# A Minibinder Against Bacterial Aspartate Kinase

The starting design was a 66-residue minibinder modelled against a bacterial aspartate kinase, possibly a single domain of the enzyme.

Target: METIAVYWEAQVKVYGITGKSGLALGVLRFHQDRMASWAERITHLESTLRRFELVTCHGTDKDRMELYLVIENDGRDAMLSLMNRWLEEEPAAQFSMNAPFYMIFLHGPHFQDRFGIAETAFSILAKHNIQITLSGCAGTSMYLIFPEDQGAAALKILKETFLIPTTA

Starting binder: MLYMYIVWGGKDERDPPRLLKIGANVPDDEVDEVAEEVFDKYRAEGYKHVDVEFYSDDGRRRVYNR

This is the structural model for those sequences.
Amino acid sequence: METIAVYWEAQVKVYGITGKSGLALGVLRFHQDRMASWAERITHLESTLRRFELVTCHGTDKDRMELYLVIENDGRDAMLSLMNRWLEEEPAAQFSMNAPFYMIFLHGPHFQDRFGIAETAFSILAKHNIQITLSGCAGTSMYLIFPEDQGAAALKILKETFLIPTTA
Amino acid sequence: MLYMYIVWGGKDERDPPRLLKIGANVPDDEVDEVAEEVFDKYRAEGYKHVDVEFYSDDGRRRVYNR
């Protein structure tokens, strides 16, 4: 029986791994002809209310768009209040926001090494039975969102799995 | 066909990126030009990494980074 040497399983390098707890995750759906109005509204929310930890689009197969919005949970009530006023003007739009969640960013190299980083992260988290609520990539970064109670374990596992270079 | 877009970037390689801009109503044949304008703007502001993700309602996605 031949075994593959452990050396061939070298760690995947990332530049940083950060985690943040106490987050709220919003799901916003609207007709595509409203995309400019919603871009302005989301920009207004960030400038007047709360900085977004994440804004990403997971489009549908129809004429509707679906956005995921992440903020600190202590801004949730104010966010819902403003959103509800806009929804009164736009009955076809839908918004909900749930909490609490934990979010991890994996920040990798410049080139598009996203596939190798993502496969490694998904594989090790699955091995430890950790559920991912939402994930995706933003250039050289990957975001992972978990239920609050799984975030600390996920962060520990990812930090043990990836090589994070030091400045020395 | 029209795209919404989300711009992410960071001034440090080790920090998670931050939301820089959200735009909309970009025709398919203007996506490359808008991406270049975004890169020029944020590089001039000192961002080391910029990512632009374009989304349409028919599931098309176009991603640009520098």
């Amino acid at each position: 029986m031949e075994t593959i040497a452990v050396y061939w399983e070298a760690q995947v390098k990332v530049y940083g791994i950060t985690g943040k707890s106490g987050l709220a995750l919003g799901v916003l759906r609207f007709h595509q002809d409203r995309m400019a109005s919603w871009a302005e509204r989301i920009t207004h929310l960030e400038s007047t209310l709360r900085r977004f930890e994440l804004v990403t689009c997971h489009g549908t197969d129809k004429d509707r768009m679906e956005l995921y919005l992440v903020i600190e949970n202590d801004g949730r009530d104010a966010m819902l209040s403003l959103m509800n006023r806009w929804l009164e003007e736009e009955p076809a739009a839908q918004f909900s926001m749930n909490a609490p969640f934990y979010m991890i960013f994996l920040h990798g190299p410049h080139f598009q090494d996203r596939f190798g980083i993502a496969e490694t992260a998904f594989s090790i988290l699955a091995k430890h039975n950790i559920q991912i609520t939402l994930s995706g990539c933003a250039g050289t970064s990957m975001y992972l969102i978990f239920p609050e109670d799984q975030g600390a374990a996920a962060l520990k596992i990812l930090k043990e799995t990836f090589l994070i270079p030091t400045t020395a | 066909m029209l795209y919404m877009y989300i711009v992410w970037g960071g001034k440090d390689e080790r920090d998670p990126p931050r939301l820089l801009k959200i735009g909309a109503n970009v025709p398919d044949d203007e996506v490359d030009e808008v991406a270049e304008e975004v890169f020029d703007k944020y590089r001039a502001e000192g961002y080391k990494h910029v990512d632009v993700e374009f989304y349409s309602d028919d599931g098309r996605r176009r991603v640009y980074n520098r």

The structures described here were computed, and every verdict on binding is a prediction drawn from them rather than a measurement.

The binder lay with its strands against the target. On its first strand, Met4 nestled among target Phe30, Met35, Ala39, Met65 and Leu67, while Ile6 and Trp8 covered target Leu54 to Thr56. A loop bearing Pro16 and Pro17 reached target Phe105. The second strand followed a target helix, and the third passed target Cys57 and Gly139. Each design added substitutions to the parent sequence, meaning the best binder so far.

## The three contacting strands

Design 1 combined Glu13→Thr, Asn25→Lys, Asp51→Tyr and Tyr55→Trp, and predicted affinity fell sharply. The larger Trp55 reached beyond target Cys57 to His58 and Gly59. However, Thr13 lost the backbone hydrogen bond to target His107, and binder Met4 lost target Phe30 and Met65. The added aromatic contact apparently did not compensate.

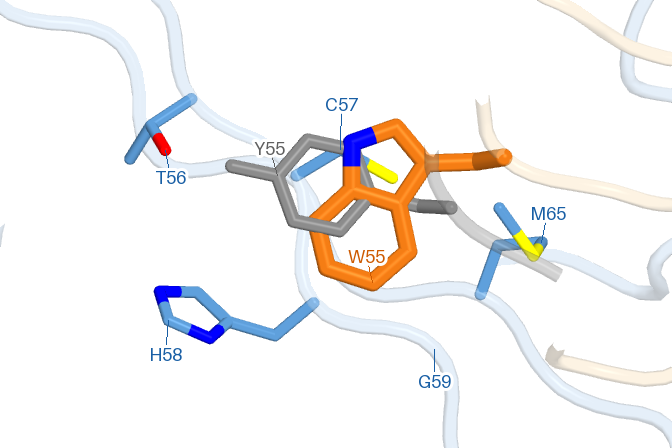
Tyr55→Trp beside target Cys57, His58 and Gly59, with the old side chain gray, the new one orange and target residues blue. Here and below, any dashes link polar atoms that lie close in one sampled model; the text goes by what most predictions agree on, which may be fewer bonds.

With Leu2→Met, Ile6→Met and Trp8→Leu, design 2 was predicted to bind worse. Met6 extended to target Leu67, but Met2 only grazed target Met35, and Leu8 traded target Leu54 and Val55 for Ala138. Leucine may have been too small to replace the broad indole ring.

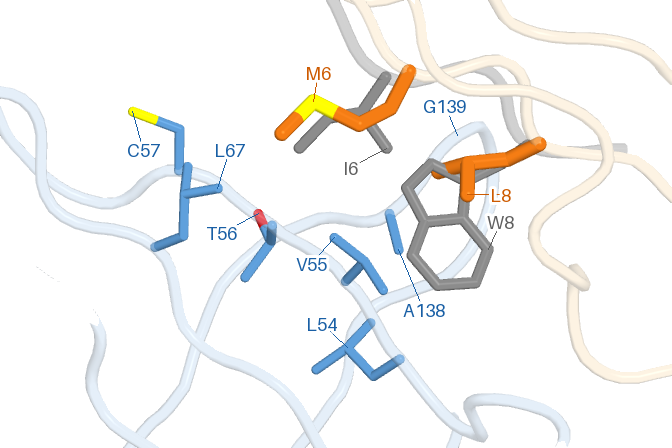
Ile6→Met and Trp8→Leu near target Leu54, Val55, Leu67 and Ala138.

Design 3, carrying Asp12→Tyr, Arg18→Tyr, Ile22→Phe and Ala24→Tyr, underperformed badly in silico. Phe22 added contact with target Val55, while Tyr24 shifted from target Met35 and Ala36 to Ala39 and Glu40. The first strand lost some packing, suggesting that bulky rings against the helix disturbed the fit.

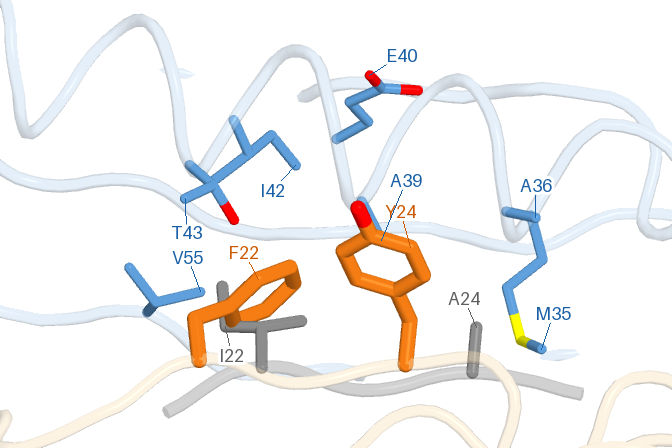
Ile22→Phe and Ala24→Tyr with target Ala39, Glu40, Ile42 and Val55.

Leu19→Val, Gly23→Arg and Arg61→Ser lowered predicted affinity in design 4. The shorter Val19 kept target Phe52 but gave up Glu46 and Val55, and Arg23 merely brushed target Thr43. Binder Ile22 gained a backbone hydrogen bond to target Glu46, but no single substitution could be blamed for the net loss.

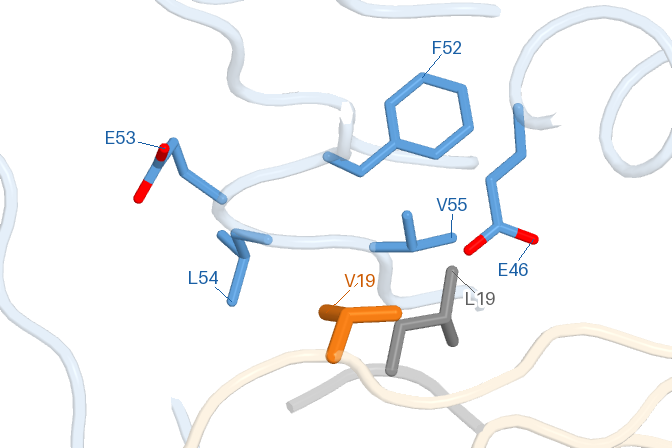
Leu19→Val beside target Glu46, Phe52 and Val55.

Design 5 introduced Arg18→Ile, Glu53→Asn, Asp58→Lys and Asn65→Gln, leaving predicted affinity essentially unchanged. Ile18 removed a positive charge from beside target Arg51, but also lost the packing there. The other substitutions lay at the fringe of the interface.

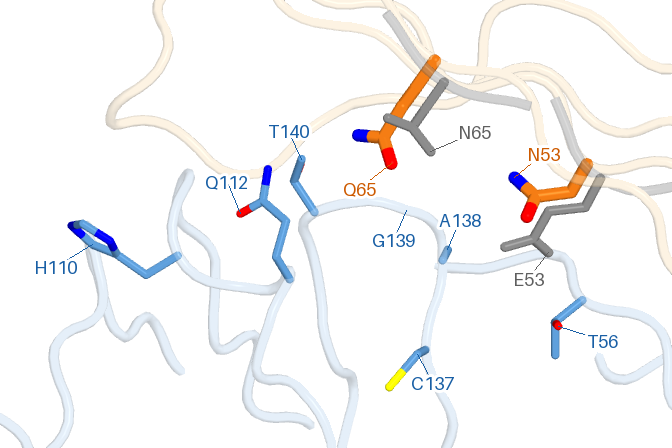
Glu53→Asn and Asn65→Gln near target Cys137, Ala138 and Gly139.

## The hydrophobic centre

Met4→Tyr, Ile6→Tyr, Asp15→Asn and Arg61→Leu made design 6 a far worse predicted binder. It could not be placed reliably on the target, so its contacts were unknown. The nonpolar surface around target Val55 and Leu67 may not have accommodated both rigid, hydroxyl-bearing rings.

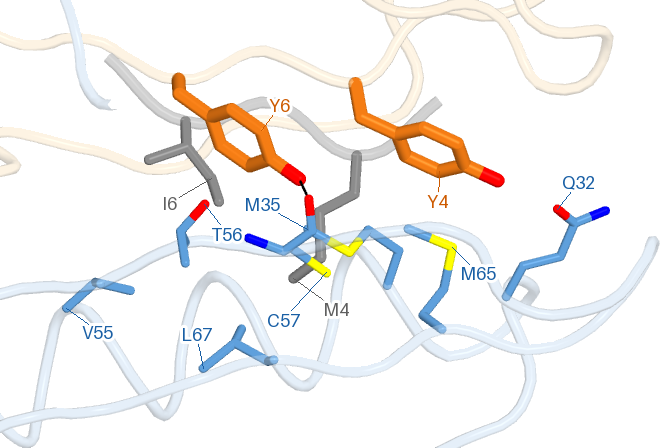
Met4→Tyr and Ile6→Tyr with target Met35, Val55, Met65 and Leu67.

Design 7 (Met4→Phe, Glu13→Gly and Ser56→Phe) underperformed in silico. The binder shifted, and Phe4 retained only target Met35 and Ala39, while Gly13 lost its packing against target Tyr15. A stiff ring probably could not follow the pocket as flexible methionine had.

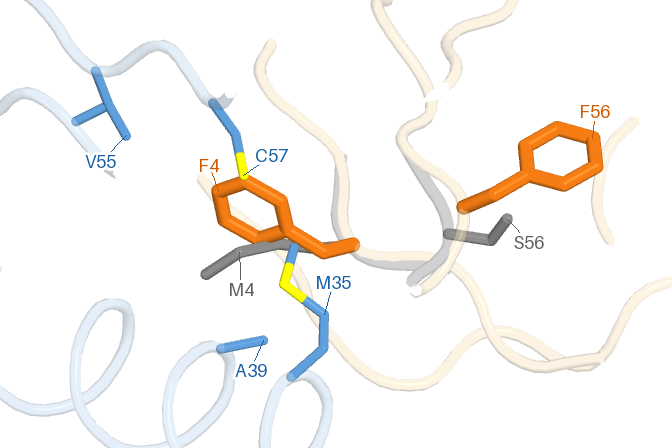
Met4→Phe and Ser56→Phe near target Met35 and Ala39, with the old binder superimposed on the new pose.

In design 8, Leu19→Val, Ile22→Val and Tyr55→Phe raised predicted affinity. Val19 lay against target Phe52 and Leu54. Val22 packed with target Thr43, Glu46 and Phe52 and made a backbone hydrogen bond to Glu46, while Phe55 preserved contact with target Cys57.

Compact, β-branched valines suit strands and may have let this one settle against the helix. Yet Val19 and the backbone bond had both appeared in design 4, so neither guaranteed a gain. Design 8 became the parent sequence, with all three substitutions carried forward.

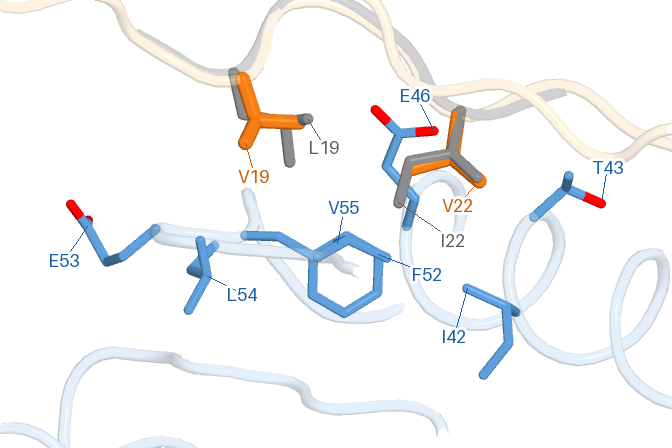
Ile22→Val and Leu19→Val against target Thr43, Glu46, Phe52 and Leu54, with the old binder superimposed on the new pose.

Design 9 added Ile6→Pro, Glu13→Arg, Gly23→Gln and Phe55→His, and was predicted to bind much worse. His55 gained a hydrogen bond to the backbone of target Cys57, but Pro6 almost lost touch with target Val55. Proline lacks an amide hydrogen and may have distorted the first strand, where Met4 also let go of target Met35.

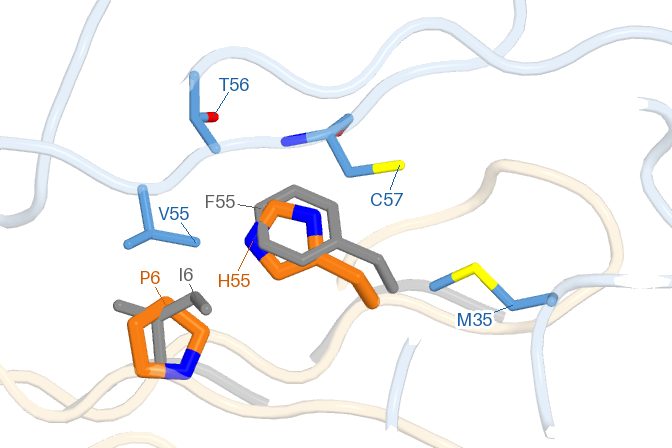
Phe55→His and Ile6→Pro beside target Val55, Thr56 and Cys57.

## The polar rim and the helix face

Design 10, with Asp15→Glu, Leu20→Val, Glu53→Gln and Asp58→Glu, outperformed the parent sequence in silico. Glu15 made a backbone hydrogen bond to target His107, which Asp15 had only skimmed. Gln53, whose amide can donate hydrogen bonds, engaged the backbone of target Cys137, whereas Glu53 had engaged Gly139. Val20 and Glu58 remained peripheral. The polar contacts plausibly helped, though none was tested alone. All four substitutions passed into the new parent sequence.

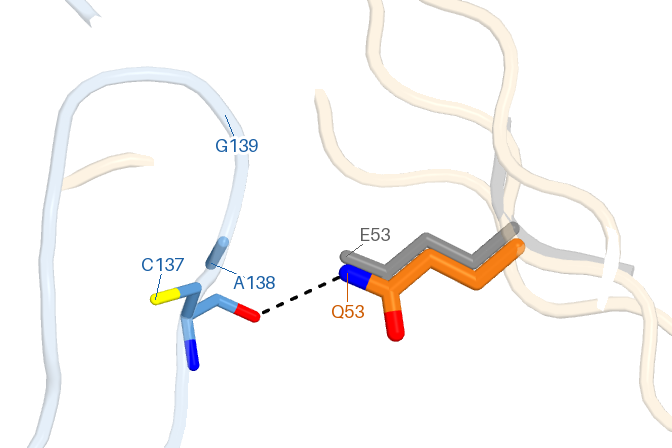
Glu53→Gln beside target Cys137, Ala138 and Gly139.

Predicted affinity held level in design 11, which carried Leu2→Ile, Glu13→Leu and Arg18→Gly. Leu13 loosened from target Tyr15, Gly18 left target Arg51, and binder Trp8 picked up target Tyr143. As in design 5, removing the like-charge pair brought no evident benefit.

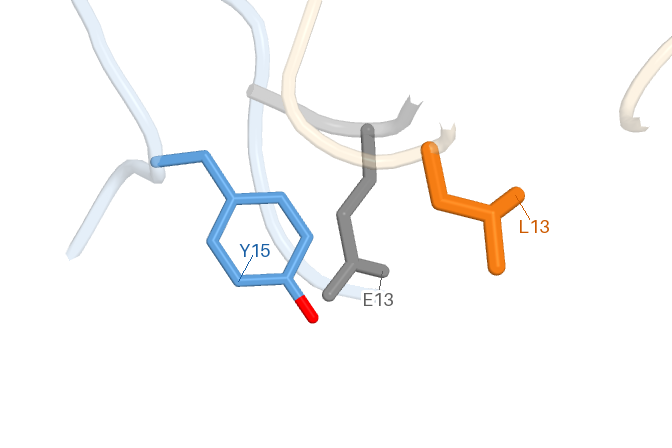
Glu13→Leu next to target Tyr15.

Met4→Leu, Lys21→His and Asn25→Leu gave design 12 a lower predicted affinity. Branched Leu4 no longer reached target Leu67. Leu25 still touched the helix but could not reproduce asparagine's hydrogen bonds to target Glu40 and the backbone of Ala36. Either loss could have mattered.

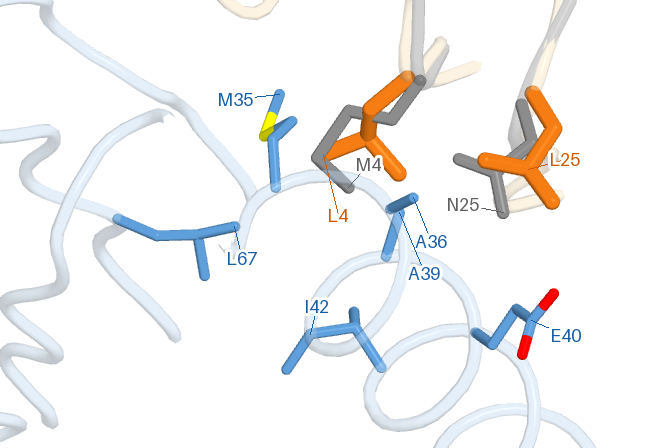
Met4→Leu and Asn25→Leu with target Met35, Ala36, Glu40 and Leu67.

Design 13 combined Ile6→Leu, Ala24→Arg and Asp57→Ser, and predicted affinity dropped steeply. Leu6 kept target Val55, and Ser57 kept target Met35. Arg24 extended to target Thr43, but neighbouring binder Asn25 lost its hydrogen bonds. Together with design 3, this suggested that position 24 had little room for a large side chain.

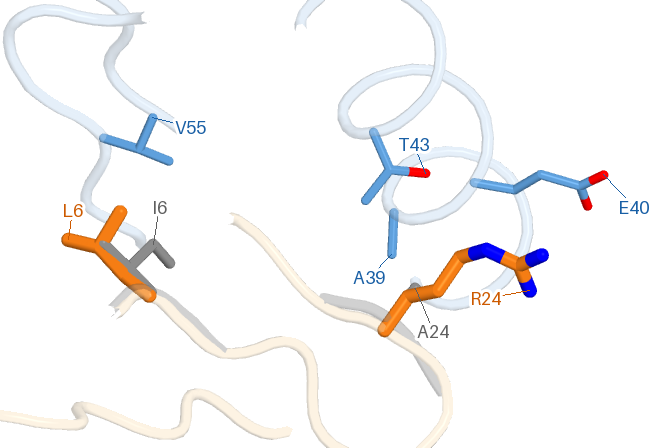
Ala24→Arg and Ile6→Leu near target Ala39, Glu40, Thr43 and Val55.

With Val22→Ala, Asn25→Arg, Ser56→Asp and Arg61→Lys, design 14 was predicted to bind worse. Ala22 kept the backbone bond to target Glu46 but lost Thr43 and Phe52, presumably being too short. Arg25 touched target Glu40 without replacing asparagine's hydrogen bonds, despite its complementary charge.

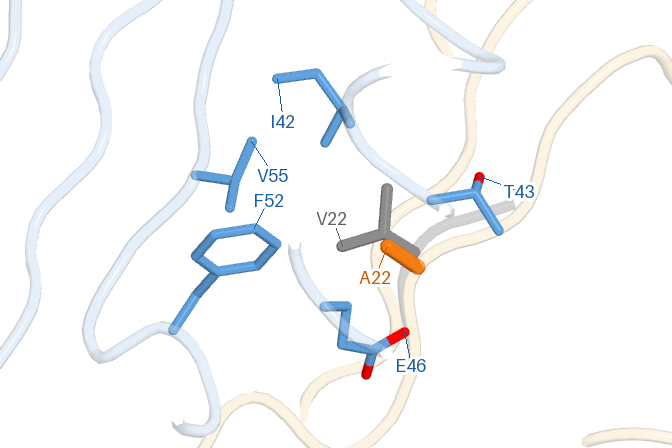
Val22→Ala among target Thr43, Glu46 and Phe52.

## The target strand and the binder loop

Design 15 (Leu2→Ile, Ile6→Asn, Glu15→Leu and Phe55→His) roughly matched the parent sequence in silico. Asn6 and His55 hydrogen-bonded to the backbones of target Val55 and Cys57, respectively, perhaps offsetting the cost of burying polar groups. Leu15 kept the backbone bond to target His107, which therefore did not require glutamate. Histidine's acceptance here also made it a less likely culprit in design 9.

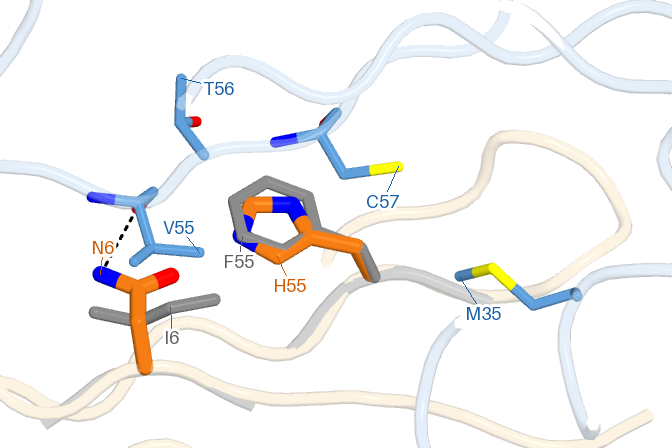
Phe55→His and Ile6→Asn along target Val55, Thr56 and Cys57.

Met4→Gln, Arg14→Leu, Glu15→Asp and Pro16→Ala caused a large fall in predicted affinity in design 16. No trustworthy binding arrangement emerged. In the parent sequence, Arg14 had bonded to the backbone of target Pro165, and Pro16 had rested on target Thr18, Phe105 and His107. Both the altered loop and a polar residue in the hydrophobic pocket were plausible causes.

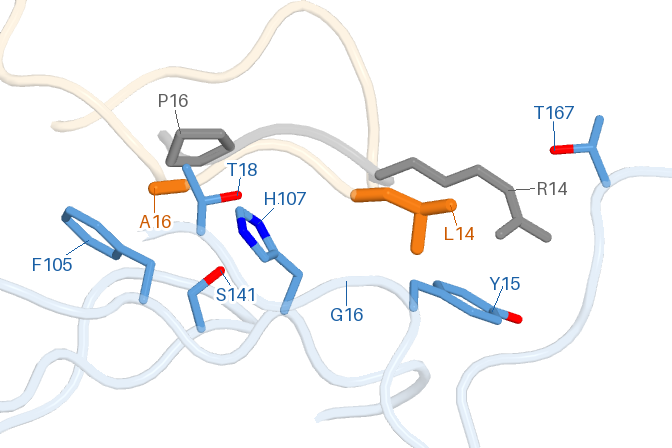
Arg14→Leu and Pro16→Ala near target Thr18, Phe105 and His107, with the variant superimposed on the earlier pose.

Design 17, bearing Arg14→Phe, Pro17→Ile, Ser56→Ile and Asp57→Glu, was predicted to bind far worse. Phe14 exchanged the bond to target Pro165 for contacts with Tyr15 and His107. Ile17 left target Phe105 but gained Ala138 and a backbone bond to Ser141, and Glu57 moved from target Met35 to Gln32. These exchanges did not readily explain so large a fall, although losing proline may have loosened the loop.

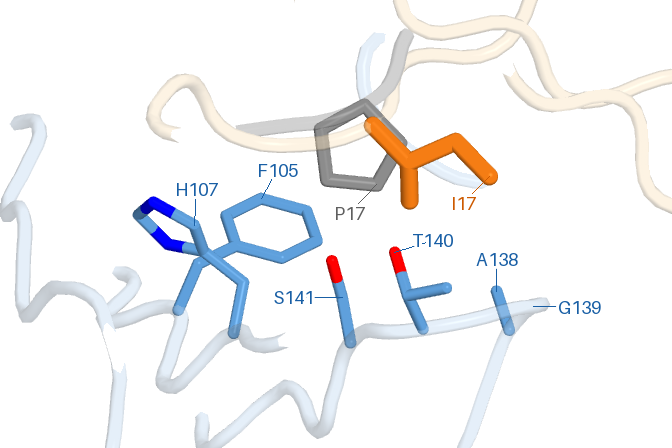
Pro17→Ile with target Phe105, Ala138 and Ser141.

In design 18, Arg14→Ser, Glu15→Gln and Pro16→Leu sent predicted affinity sharply down. None of the new residues held a stable target contact, and binder Pro17 lost target Ser141. With every substitution confined to the loop, the result pointed to this segment as an anchor.

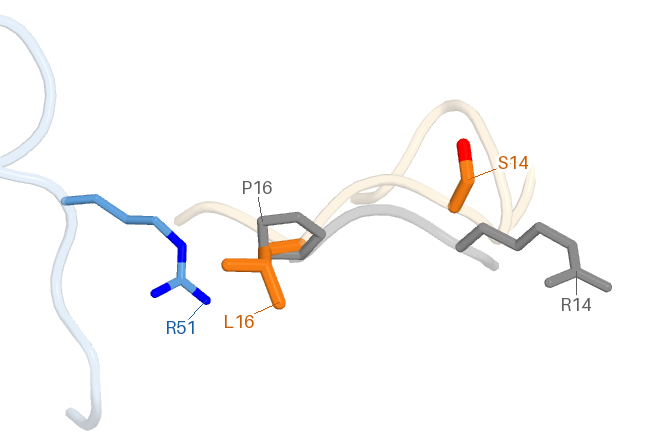
Pro16→Leu and Arg14→Ser, drawn with target Arg51 and with the old binder superimposed on the new pose.

## The complete interface

Design 10 was the best overall, predicted to bind far better than the starting design through a confidently modelled interface. It carried Asp15→Glu, Leu19→Val, Leu20→Val, Ile22→Val, Glu53→Gln, Tyr55→Phe and Asp58→Glu.

Final binder: MLYMYIVWGGKDEREPPRVVKVGANVPDDEVDEVAEEVFDKYRAEGYKHVDVQFFSDEGRRRVYNR

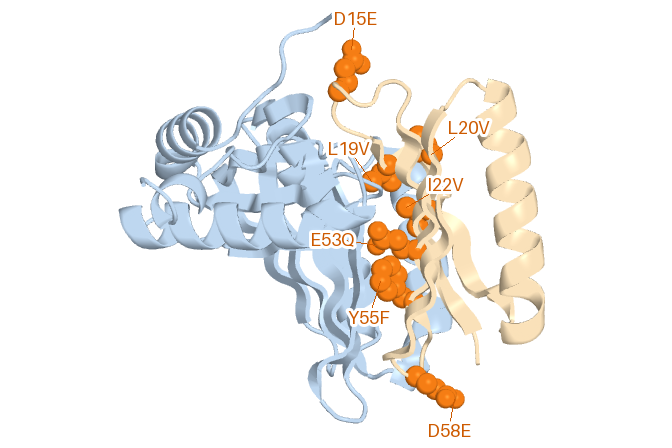
The final complex, with the target pale blue, the binder pale orange and side chains that differ from the start shown as orange spheres.

Because substitutions always came in groups, preferences at individual positions remained inferences. At the centre, the predictions favored flexible, nonpolar Met4 against target Met35, Ala39 and Leu67, and broad Trp8 against target Leu54 and Phe105. Binder position 6 suited isoleucine and position 55 phenylalanine, although polar residues that bonded to the target backbone were tolerated together.

On the second strand, they favored compact valines at 19 and 22 around target Phe52, a small Ala24 against the helix, and Asn25 bonding to target Ala36 and Glu40. At the rim, they favored Gln53 beside target Cys137 and a loop retaining Arg14, Pro16 and Pro17, with the prolines against target Phe105.

The changes to avoid, by these predictions, were replacing Met4 or Asn25, adding bulk at 22 or 24, shrinking 22 to alanine, placing proline in the first strand, and removing the loop's prolines.